Student: The target is the HTH arsR-type domain-containing protein from Gordonia: MSDFDADSWAARFTLLSDPTRLRLVAEMHAHPGSTVAELAAAIGITENAASQSIRALRDQGWVRSEKMGRMVHYEVVGDAIVHRILHDIIGVGHISPAHGHDHAHP

The starting antibody Fv, numbered sequentially along each chain, is: VH: EVKLEESGGGLVQPGGSLKLSCAASGFTFSDYGMSWVRQTPDKRLELVAATAGKVSKSYYPDSVKGRFTISRDRAKNTLYLQMSSLKSEDTAMYYCTRSDPGSTDGEFYWGQGTLVTVSA VL: DIVMTQSQKFMSTSVGDRVTVTCKASQNVEDDLAWYQQKPGQSPKGLIYSATNRQSGVPDRFIGSGSGTDFTLTISNVQSGDLAEYFCQQYYDMPETFGAGTKLELK

Predicted structure:
Amino acid sequence: MSDFDADSWAARFTLLSDPTRLRLVAEMHAHPGSTVAELAAAIGITENAASQSIRALRDQGWVRSEKMGRMVHYEVVGDAIVHRILHDIIGVGHISPAHGHDHAHP
Amino acid sequence: EVKLEESGGGLVQPGGSLKLSCAASGFTFSDYGMSWVRQTPDKRLELVAATAGKVSKSYYPDSVKGRFTISRDRAKNTLYLQMSSLKSEDTAMYYCTRSDPGSTDGEFYWGQGTLVTVSA
Amino acid sequence: DIVMTQSQKFMSTSVGDRVTVTCKASQNVEDDLAWYQQKPGQSPKGLIYSATNRQSGVPDRFIGSGSGTDFTLTISNVQSGDLAEYFCQQYYDMPETFGAGTKLELK
Repeated sequence: MSDFDADSWAARFTLLSDPTRLRLVAEMHAHPGSTVAELAAAIGITENAASQSIRALRDQGWVRSEKMGRMVHYEVVGDAIVHRILHDIIGVGHISPAHGHDHAHP
Repeated sequence: EVKLEESGGGLVQPGGSLKLSCAASGFTFSDYGMSWVRQTPDKRLELVAATAGKVSKSYYPDSVKGRFTISRDRAKNTLYLQMSSLKSEDTAMYYCTRSDPGSTDGEFYWGQGTLVTVSA
Repeated sequence: DIVMTQSQKFMSTSVGDRVTVTCKASQNVEDDLAWYQQKPGQSPKGLIYSATNRQSGVPDRFIGSGSGTDFTLTISNVQSGDLAEYFCQQYYDMPETFGAGTKLELK
């Protein structure tokens, strides 16, 4: 792939290096079409903080939005590459220390 | 030219089901919110379902929530309304409409309608 | 729900006259208001969006005005083809809601 844009992808991944933005993306993936208020409540931050993080994610092509009535609804973009990346990242969150131990010793 | 063509209306008994279709052309279907609006015999207009264009969000008023489902097939540029548990109050002309989802002209479009009659 | 009120169910007019159709919202809808024309046996046709903007193909004798809660559709130089029912609609908040309509008739 002679036209791979490392600078563009580096900027996109820099946004995801923040735990709050990762939690927002994971919540949007699980609950497509959530509002700022719903996302803020789900991850335990203020609506202003959620709005600022979501704007950054949208500007770098991770999420999309649409107004319906007065409310804006957010969703992970439909891009196949973005979906593959996020699917793998979200799946990692199901690996926990508890499920890897078969030994029962007092 | 924006075109919306509804079909699937007819006569049905109370408790019955129907699925309405709306074939859309002349615009980028996936970019626009779409709605079903009905006109009752007294000429009143009311929203019965709306769905966003770009995100997976739909709205139903209480009068039809749980009984009606709006959906779209983006590959076929077709909007649907699945109606169940139909009542005599659901008798109306059903219109497919394109919402104003922030296009530069902001224009609203209506199909010609399909009649649903719910009668014993 | 936002209630849209068109206080006149019927209005009588003559060809060449000016007529004003009113629409009031129960709360502020900014300029998220549309007007539709419905002729007998036909579906509604978009006339005005964003309170004042004519849709493509609508004659300039149709003038929308107002903002907030009070809106008007003025039809100047009324023609026989304008004899129809006119509906306002707010799309500020869900559900979108409609006025009950005003039917324009010949005297």

Tutor: Every structure and outcome here comes from prediction, and none has been measured.

Student: What does VH A52L/VL Y92N do?

Tutor: The pair is predicted to be beneficial and becomes the current lead. In CDR-H2, VH A52 touches only target E66, whereas leucine also reaches M68 and H73, plausibly filling space along the target's strands. VH Y59 also gains contact with M68. In CDR-L3, VL N92 keeps the backbone hydrogen bond to target R70 but loses tyrosine's packing there, and VL M94 leaves target G69. Neither mutation can be credited alone.

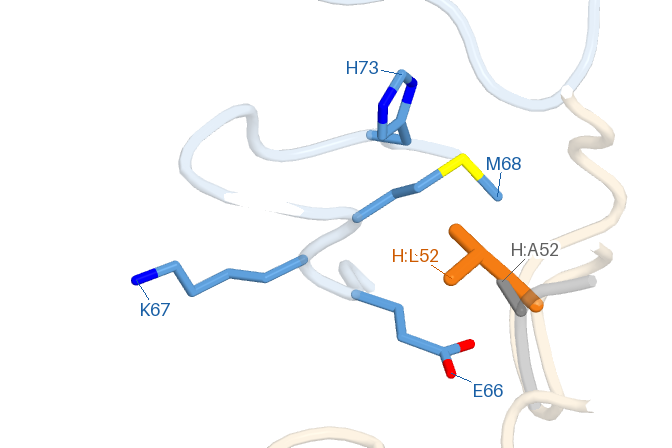
VH A52L beside target E66, K67, M68 and H73, with the old side chain gray, the new one orange and target residues blue. These views use one predicted model apiece and draw its polar contacts as dashes; the description keeps to bonds found in a majority of the models.

Student: What about VH T51H, next door?

Tutor: It is computed to be unfavorable, so the lead stands. Threonine only grazes target M68, and histidine makes no steady contact, although VH K54 gains packing on target E66. The contacts don't explain the drop; perhaps the ring fits poorly within CDR-H2.

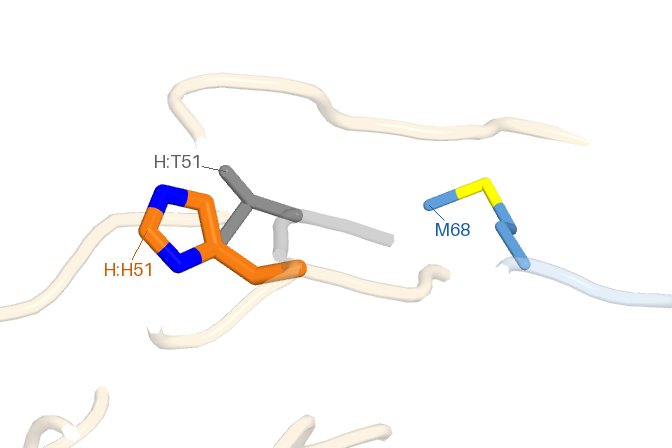
VH T51H near target M68.

Student: And VH G53N/VH S56R/VL Y91L?

Tutor: That variant is predicted to be strongly deleterious. Yet VH N53 keeps the backbone hydrogen bond to target E66, and VL L91 brushes target G69 as tyrosine does. VH R56 retains the backbone bond to target E75, trades serine's side-chain bond for a salt bridge, and packs on target P32. Losing glycine might strain the loop, but the cause isn't isolated. An added salt bridge doesn't guarantee a better design.

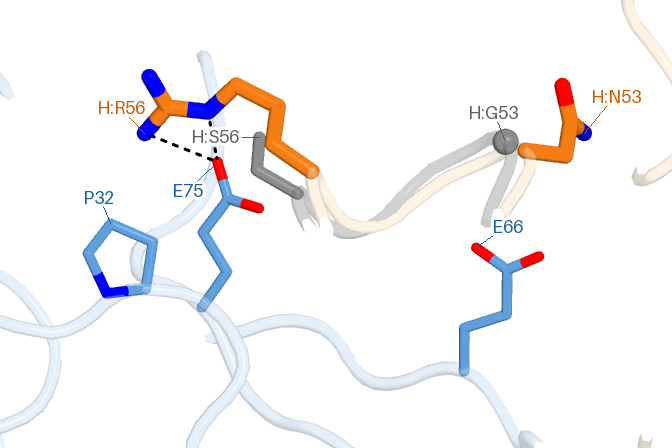
VH S56R and VH G53N with target P32, E66 and E75.

Student: How does VH L52D fare?

Tutor: It is computed to be highly unfavorable, with no reliable docking arrangement. Leucine lies against target E66, M68 and H73. Aspartate would put a negative charge beside that glutamate and remove nonpolar surface from the methionine, which probably explains the loss.

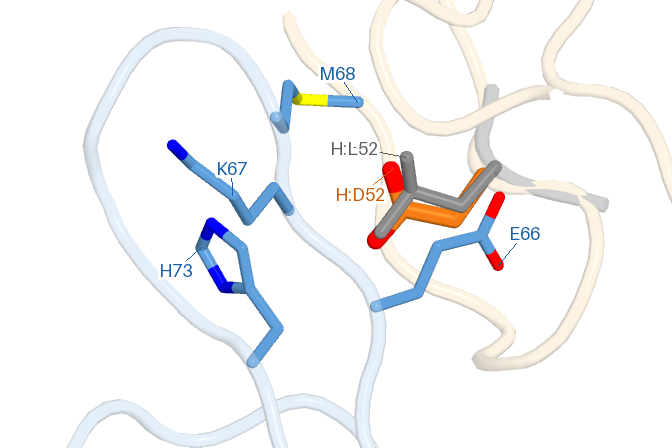
VH L52D, laid onto the earlier design's pose, with target E66, K67, M68 and H73.

Student: What happens with VH K57Y?

Tutor: This mutation is predicted to be beneficial, and its variant takes over as the current lead. In the preceding lead, lysine rests on target G33 and H73. Tyrosine packs on M68 and H73, while VH A50 also meets M68. A broad ring likely covers methionine and histidine better than a flexible, charged chain does.

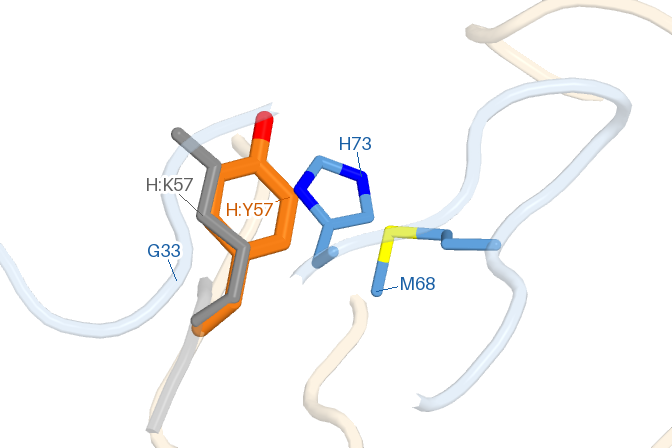
VH K57Y with target G33, M68 and H73.

Student: What does VL D32E change?

Tutor: It is predicted to be neutral, and the lead stays. This CDR-L1 aspartate has no stable target contact, while the longer glutamate reaches target K67 for a salt bridge. VL M94 also regains target G69. The charge pairing may only repay the cost of displacing water and restraining flexible side chains.

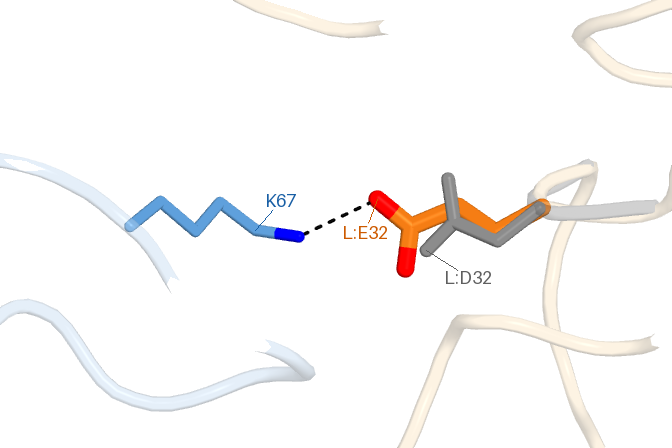
VL D32E and target K67, with the old binder laid onto the new pose.

Student: And the combination VL D32E/VL E96S?

Tutor: Again the prediction is neutral, so neither is adopted here. The salt bridge to target K67 and the VL M94 contact with G69 recur, and VL N92 adds a hydrogen bond to target R70. Neither glutamate nor serine at VL 96 steadily touches the target, consistent with that swap mattering little.

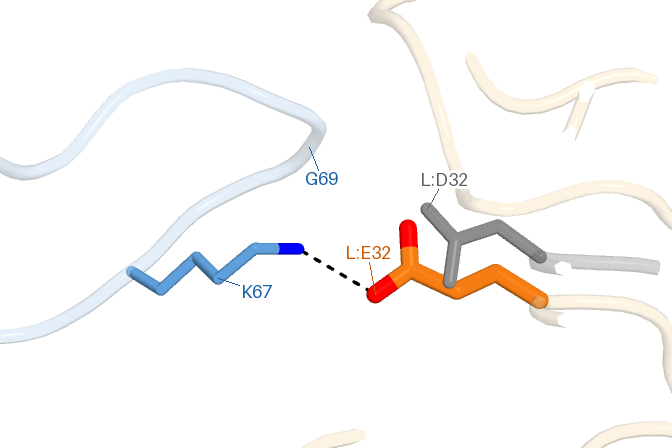
VL D32E with target K67 and G69.

Student: How about VH V55I/VL N92Y?

Tutor: Together they are computed to be unfavorable. VH V55 nestles against target R64, S65, E66, H73 and E75, with a backbone hydrogen bond to E66. Isoleucine keeps all but H73, and neighboring VH S56 loses its side-chain bond to E75. VL Y92 engages target R70 as asparagine does in the current lead, and VL M94 picks up G69. The extra bulk at VH 55 may disturb a close fit, though the tyrosine could contribute.

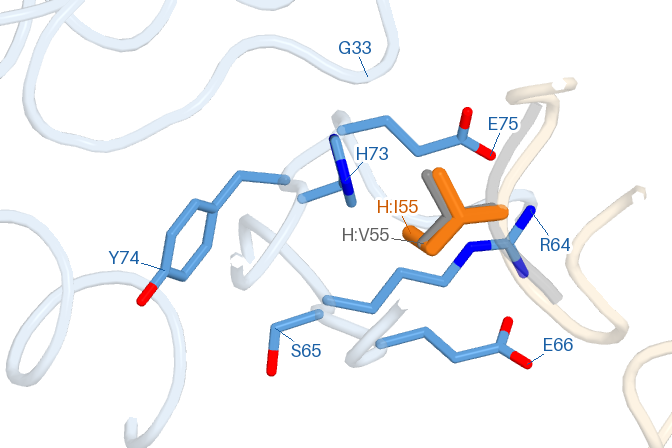
VH V55I among target R64, S65, E66, H73 and E75.

Student: What comes of VH G53T/VH Y57E?

Tutor: The variant is predicted to be severely deleterious, and the model can't place it with confidence. In the lead, VH G53 bonds through its backbone to target E66, and VH Y57 covers M68 and H73. Branched threonine could restrict the loop, and glutamate replaces the ring with negative charge near an already acidic surface. Either could be responsible.

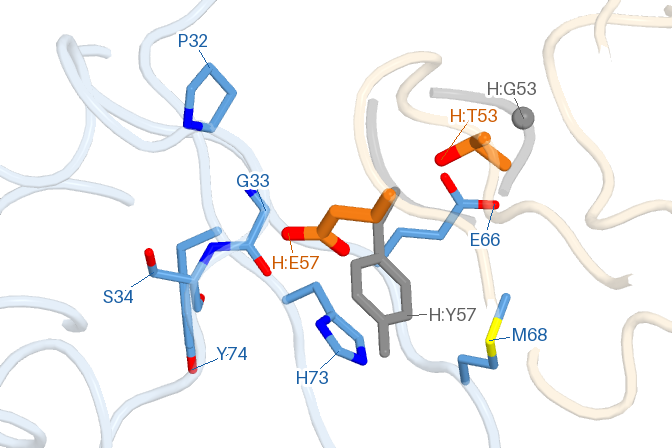
VH Y57E and VH G53T, laid onto the earlier design's pose, with target G33, E66, M68 and H73.

Student: And VH L52F/VH V55I?

Tutor: That pair is computed to be very unfavorable. Both new residues keep their predecessors' target partners, but their neighbors shift. VH A50 and VH Y57 lose target M68, with the tyrosine now touching target P32, and VH K54 loses its backbone bond to target R64. Enlarging both side chains may crowd the loop out of position.

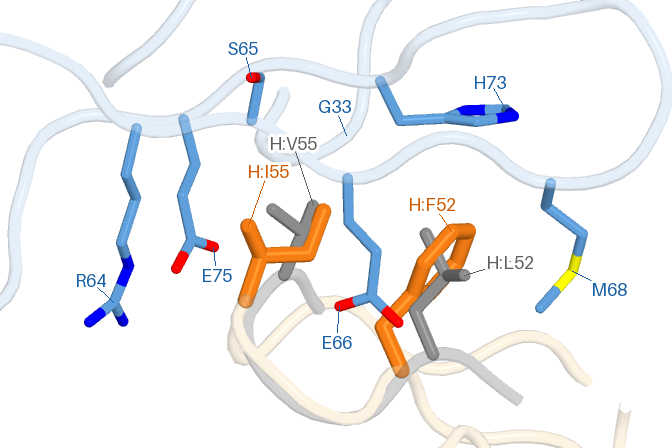
VH V55I and VH L52F with target R64, S65, E66, M68, H73 and E75.

Student: What does VH G33N do in CDR-H1?

Tutor: It is predicted to be deleterious. Glycine scarcely reaches target E66, while asparagine hydrogen-bonds to the backbone of target K67, and VH K54 adds packing on target R64. Those gains don't account for the result, though a side chain here may be awkward to accommodate.

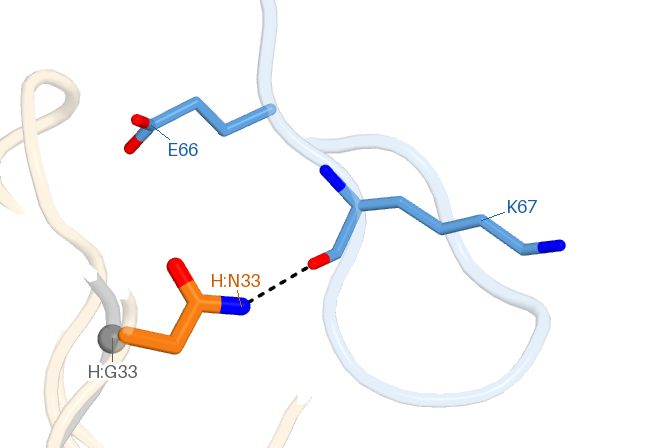
VH G33N near target E66 and K67.

Student: What about VH S56H/VH Y59M/VL E96S?

Tutor: The combination is computed to be favorable and becomes the current lead. Like serine, VH H56 bonds to target E75 through both backbone and side chain. VH M59 packs on target M68 as tyrosine did, and VL 96 still has no lasting contact. With partners unchanged, the gain is unexplained. Methionine may fit more closely, or removing the glutamate may help, although VL E96S brought no clear benefit earlier.

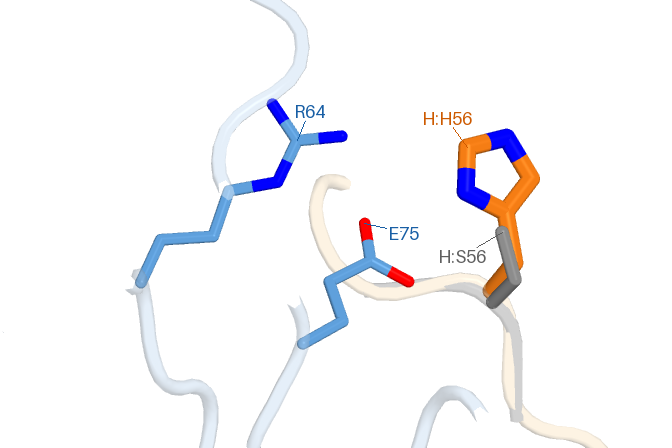
VH S56H with target R64 and E75.

Student: How does VH L52G/VL Y91F/VL M94L turn out?

Tutor: It is predicted to be strongly deleterious, leaving no trustworthy pose. Glycine removes the leucine that spans target E66, M68 and H73. In the lead, VL M94 also leans on M68, while VL Y91 only skims target G69. Lost packing around M68 is a reasonable suspect, but the mutations can't be separated.

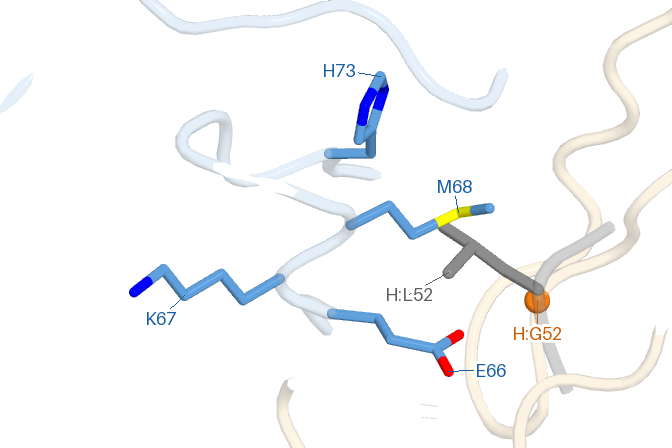
VH L52G with target E66, K67, M68 and H73.

Student: And VH Y57S alone?

Tutor: The change is computed to be highly unfavorable. In this lead, tyrosine lies across target G33, M68 and H73. Serine offers only a hydrogen bond to H73, which apparently can't replace the ring's broad coverage.

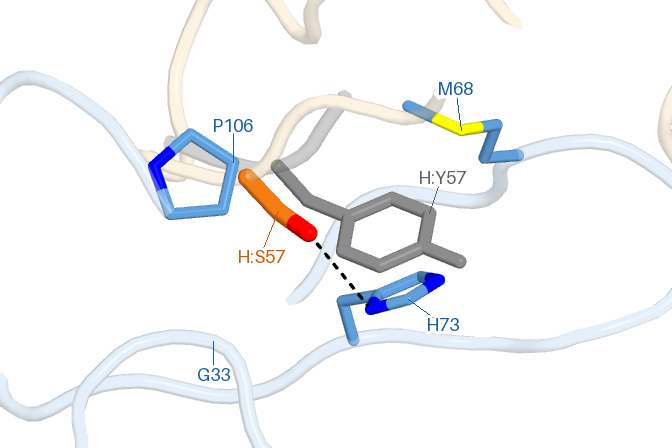
VH Y57S with target G33, M68 and H73.

Student: What is the effect of VH D31W/VL N92T?

Tutor: A strongly deleterious result is predicted. At VH 31 in CDR-H1, tryptophan hardly touches target E66, just like aspartate, so its large nonpolar surface finds little to cover. VL T92 keeps the backbone bond to target R70 but gives up asparagine's packing. That modest change doesn't readily explain so large a drop.

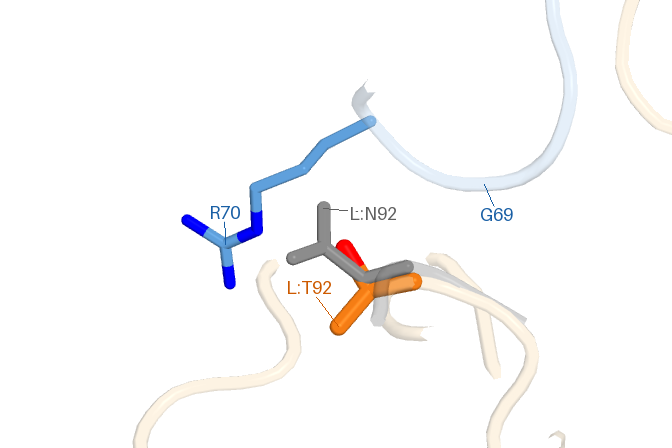
VL N92T with target G69 and R70.

Student: What about VH V55N/VH Y57L?

Tutor: This is computed to be severely unfavorable, and no dependable complex emerges. Asparagine puts a polar amide where valine packs against the target's strands, and leucine offers less surface than tyrosine to target G33, M68 and H73. Both central packing sites may be weakened at once.

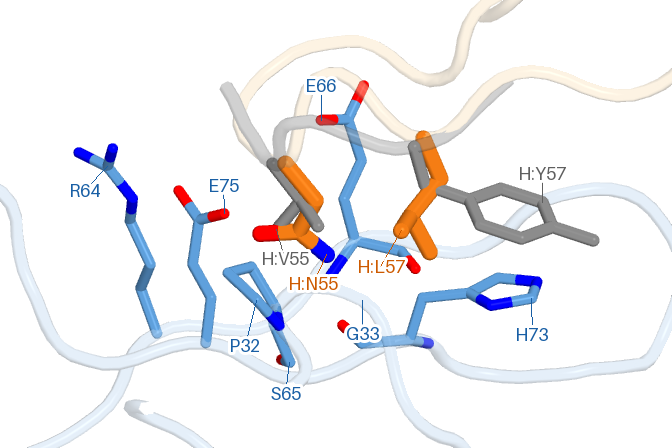
VH V55N and VH Y57L, laid onto the earlier design's pose, with target G33, R64, S65, E66, H73 and E75.

Student: And VH Y57M/VH P101F?

Tutor: The pair is predicted to be deleterious, so the lead holds. VH M57 retains tyrosine's partners, target G33, M68 and H73. In CDR-H3, VH P101 only grazes target K67, whereas phenylalanine packs on M68, and VH A50 loses its own M68 contact. Phenylalanine may compete for that space, or methionine may cover the patch less well than a ring.

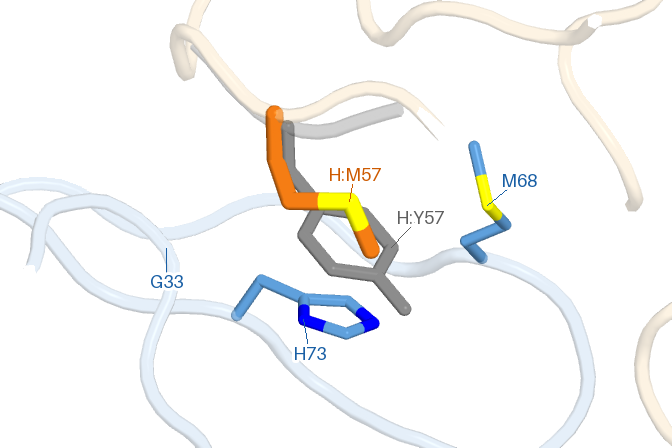
VH Y57M with target G33, M68 and H73.

Student: Which design comes out best overall?

Tutor: The one carrying VH A52L/VH S56H/VH K57Y/VH Y59M/VL Y92N/VL E96S. It is computed to be far more favorable than the start, with a confidently modelled interface: VH: EVKLEESGGGLVQPGGSLKLSCAASGFTFSDYGMSWVRQTPDKRLELVAATLGKVHYSMYPDSVKGRFTISRDRAKNTLYLQMSSLKSEDTAMYYCTRSDPGSTDGEFYWGQGTLVTVSA VL: DIVMTQSQKFMSTSVGDRVTVTCKASQNVEDDLAWYQQKPGQSPKGLIYSATNRQSGVPDRFIGSGSGTDFTLTISNVQSGDLAEYFCQQYNDMPSTFGAGTKLELK

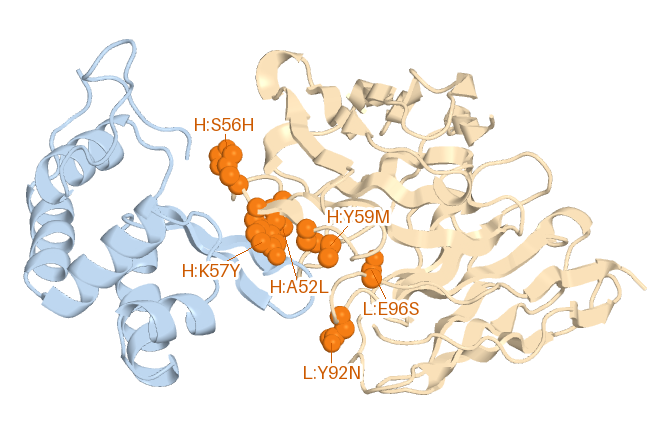
The whole final complex, with the target pale blue, the binder pale orange and side chains that differ from the start as orange spheres.

Student: So what does this target want from a binder?

Tutor: The predictions favor CDR-H2 lying against the target's strands, with the backbone of VH 53 to 56 hydrogen-bonding to target R64, E66 and E75. They favor a medium nonpolar leucine at VH 52 and an aromatic tyrosine at VH 57, both covering target M68 and H73. VH A50, VH M59 and VL M94 complete the packing around M68. Compact valine suits VH 55, and a hydrogen-bonding histidine or serine suits VH 56, though the evidence for both comes from combined mutations. At the target's loop, VL N92 holds R70 by a backbone bond and packing, and VL D93 forms a salt bridge with it.

The predictions argue against aspartate at VH 52, serine at VH 57, histidine at VH 51 and asparagine at VH 33. More tentatively, they discourage enlarging VH 52 and 55 together or replacing VH G53. Extra salt bridges and hydrogen bonds bring no dependable predicted gain, so preserving the close fit around target M68 and H73 comes first.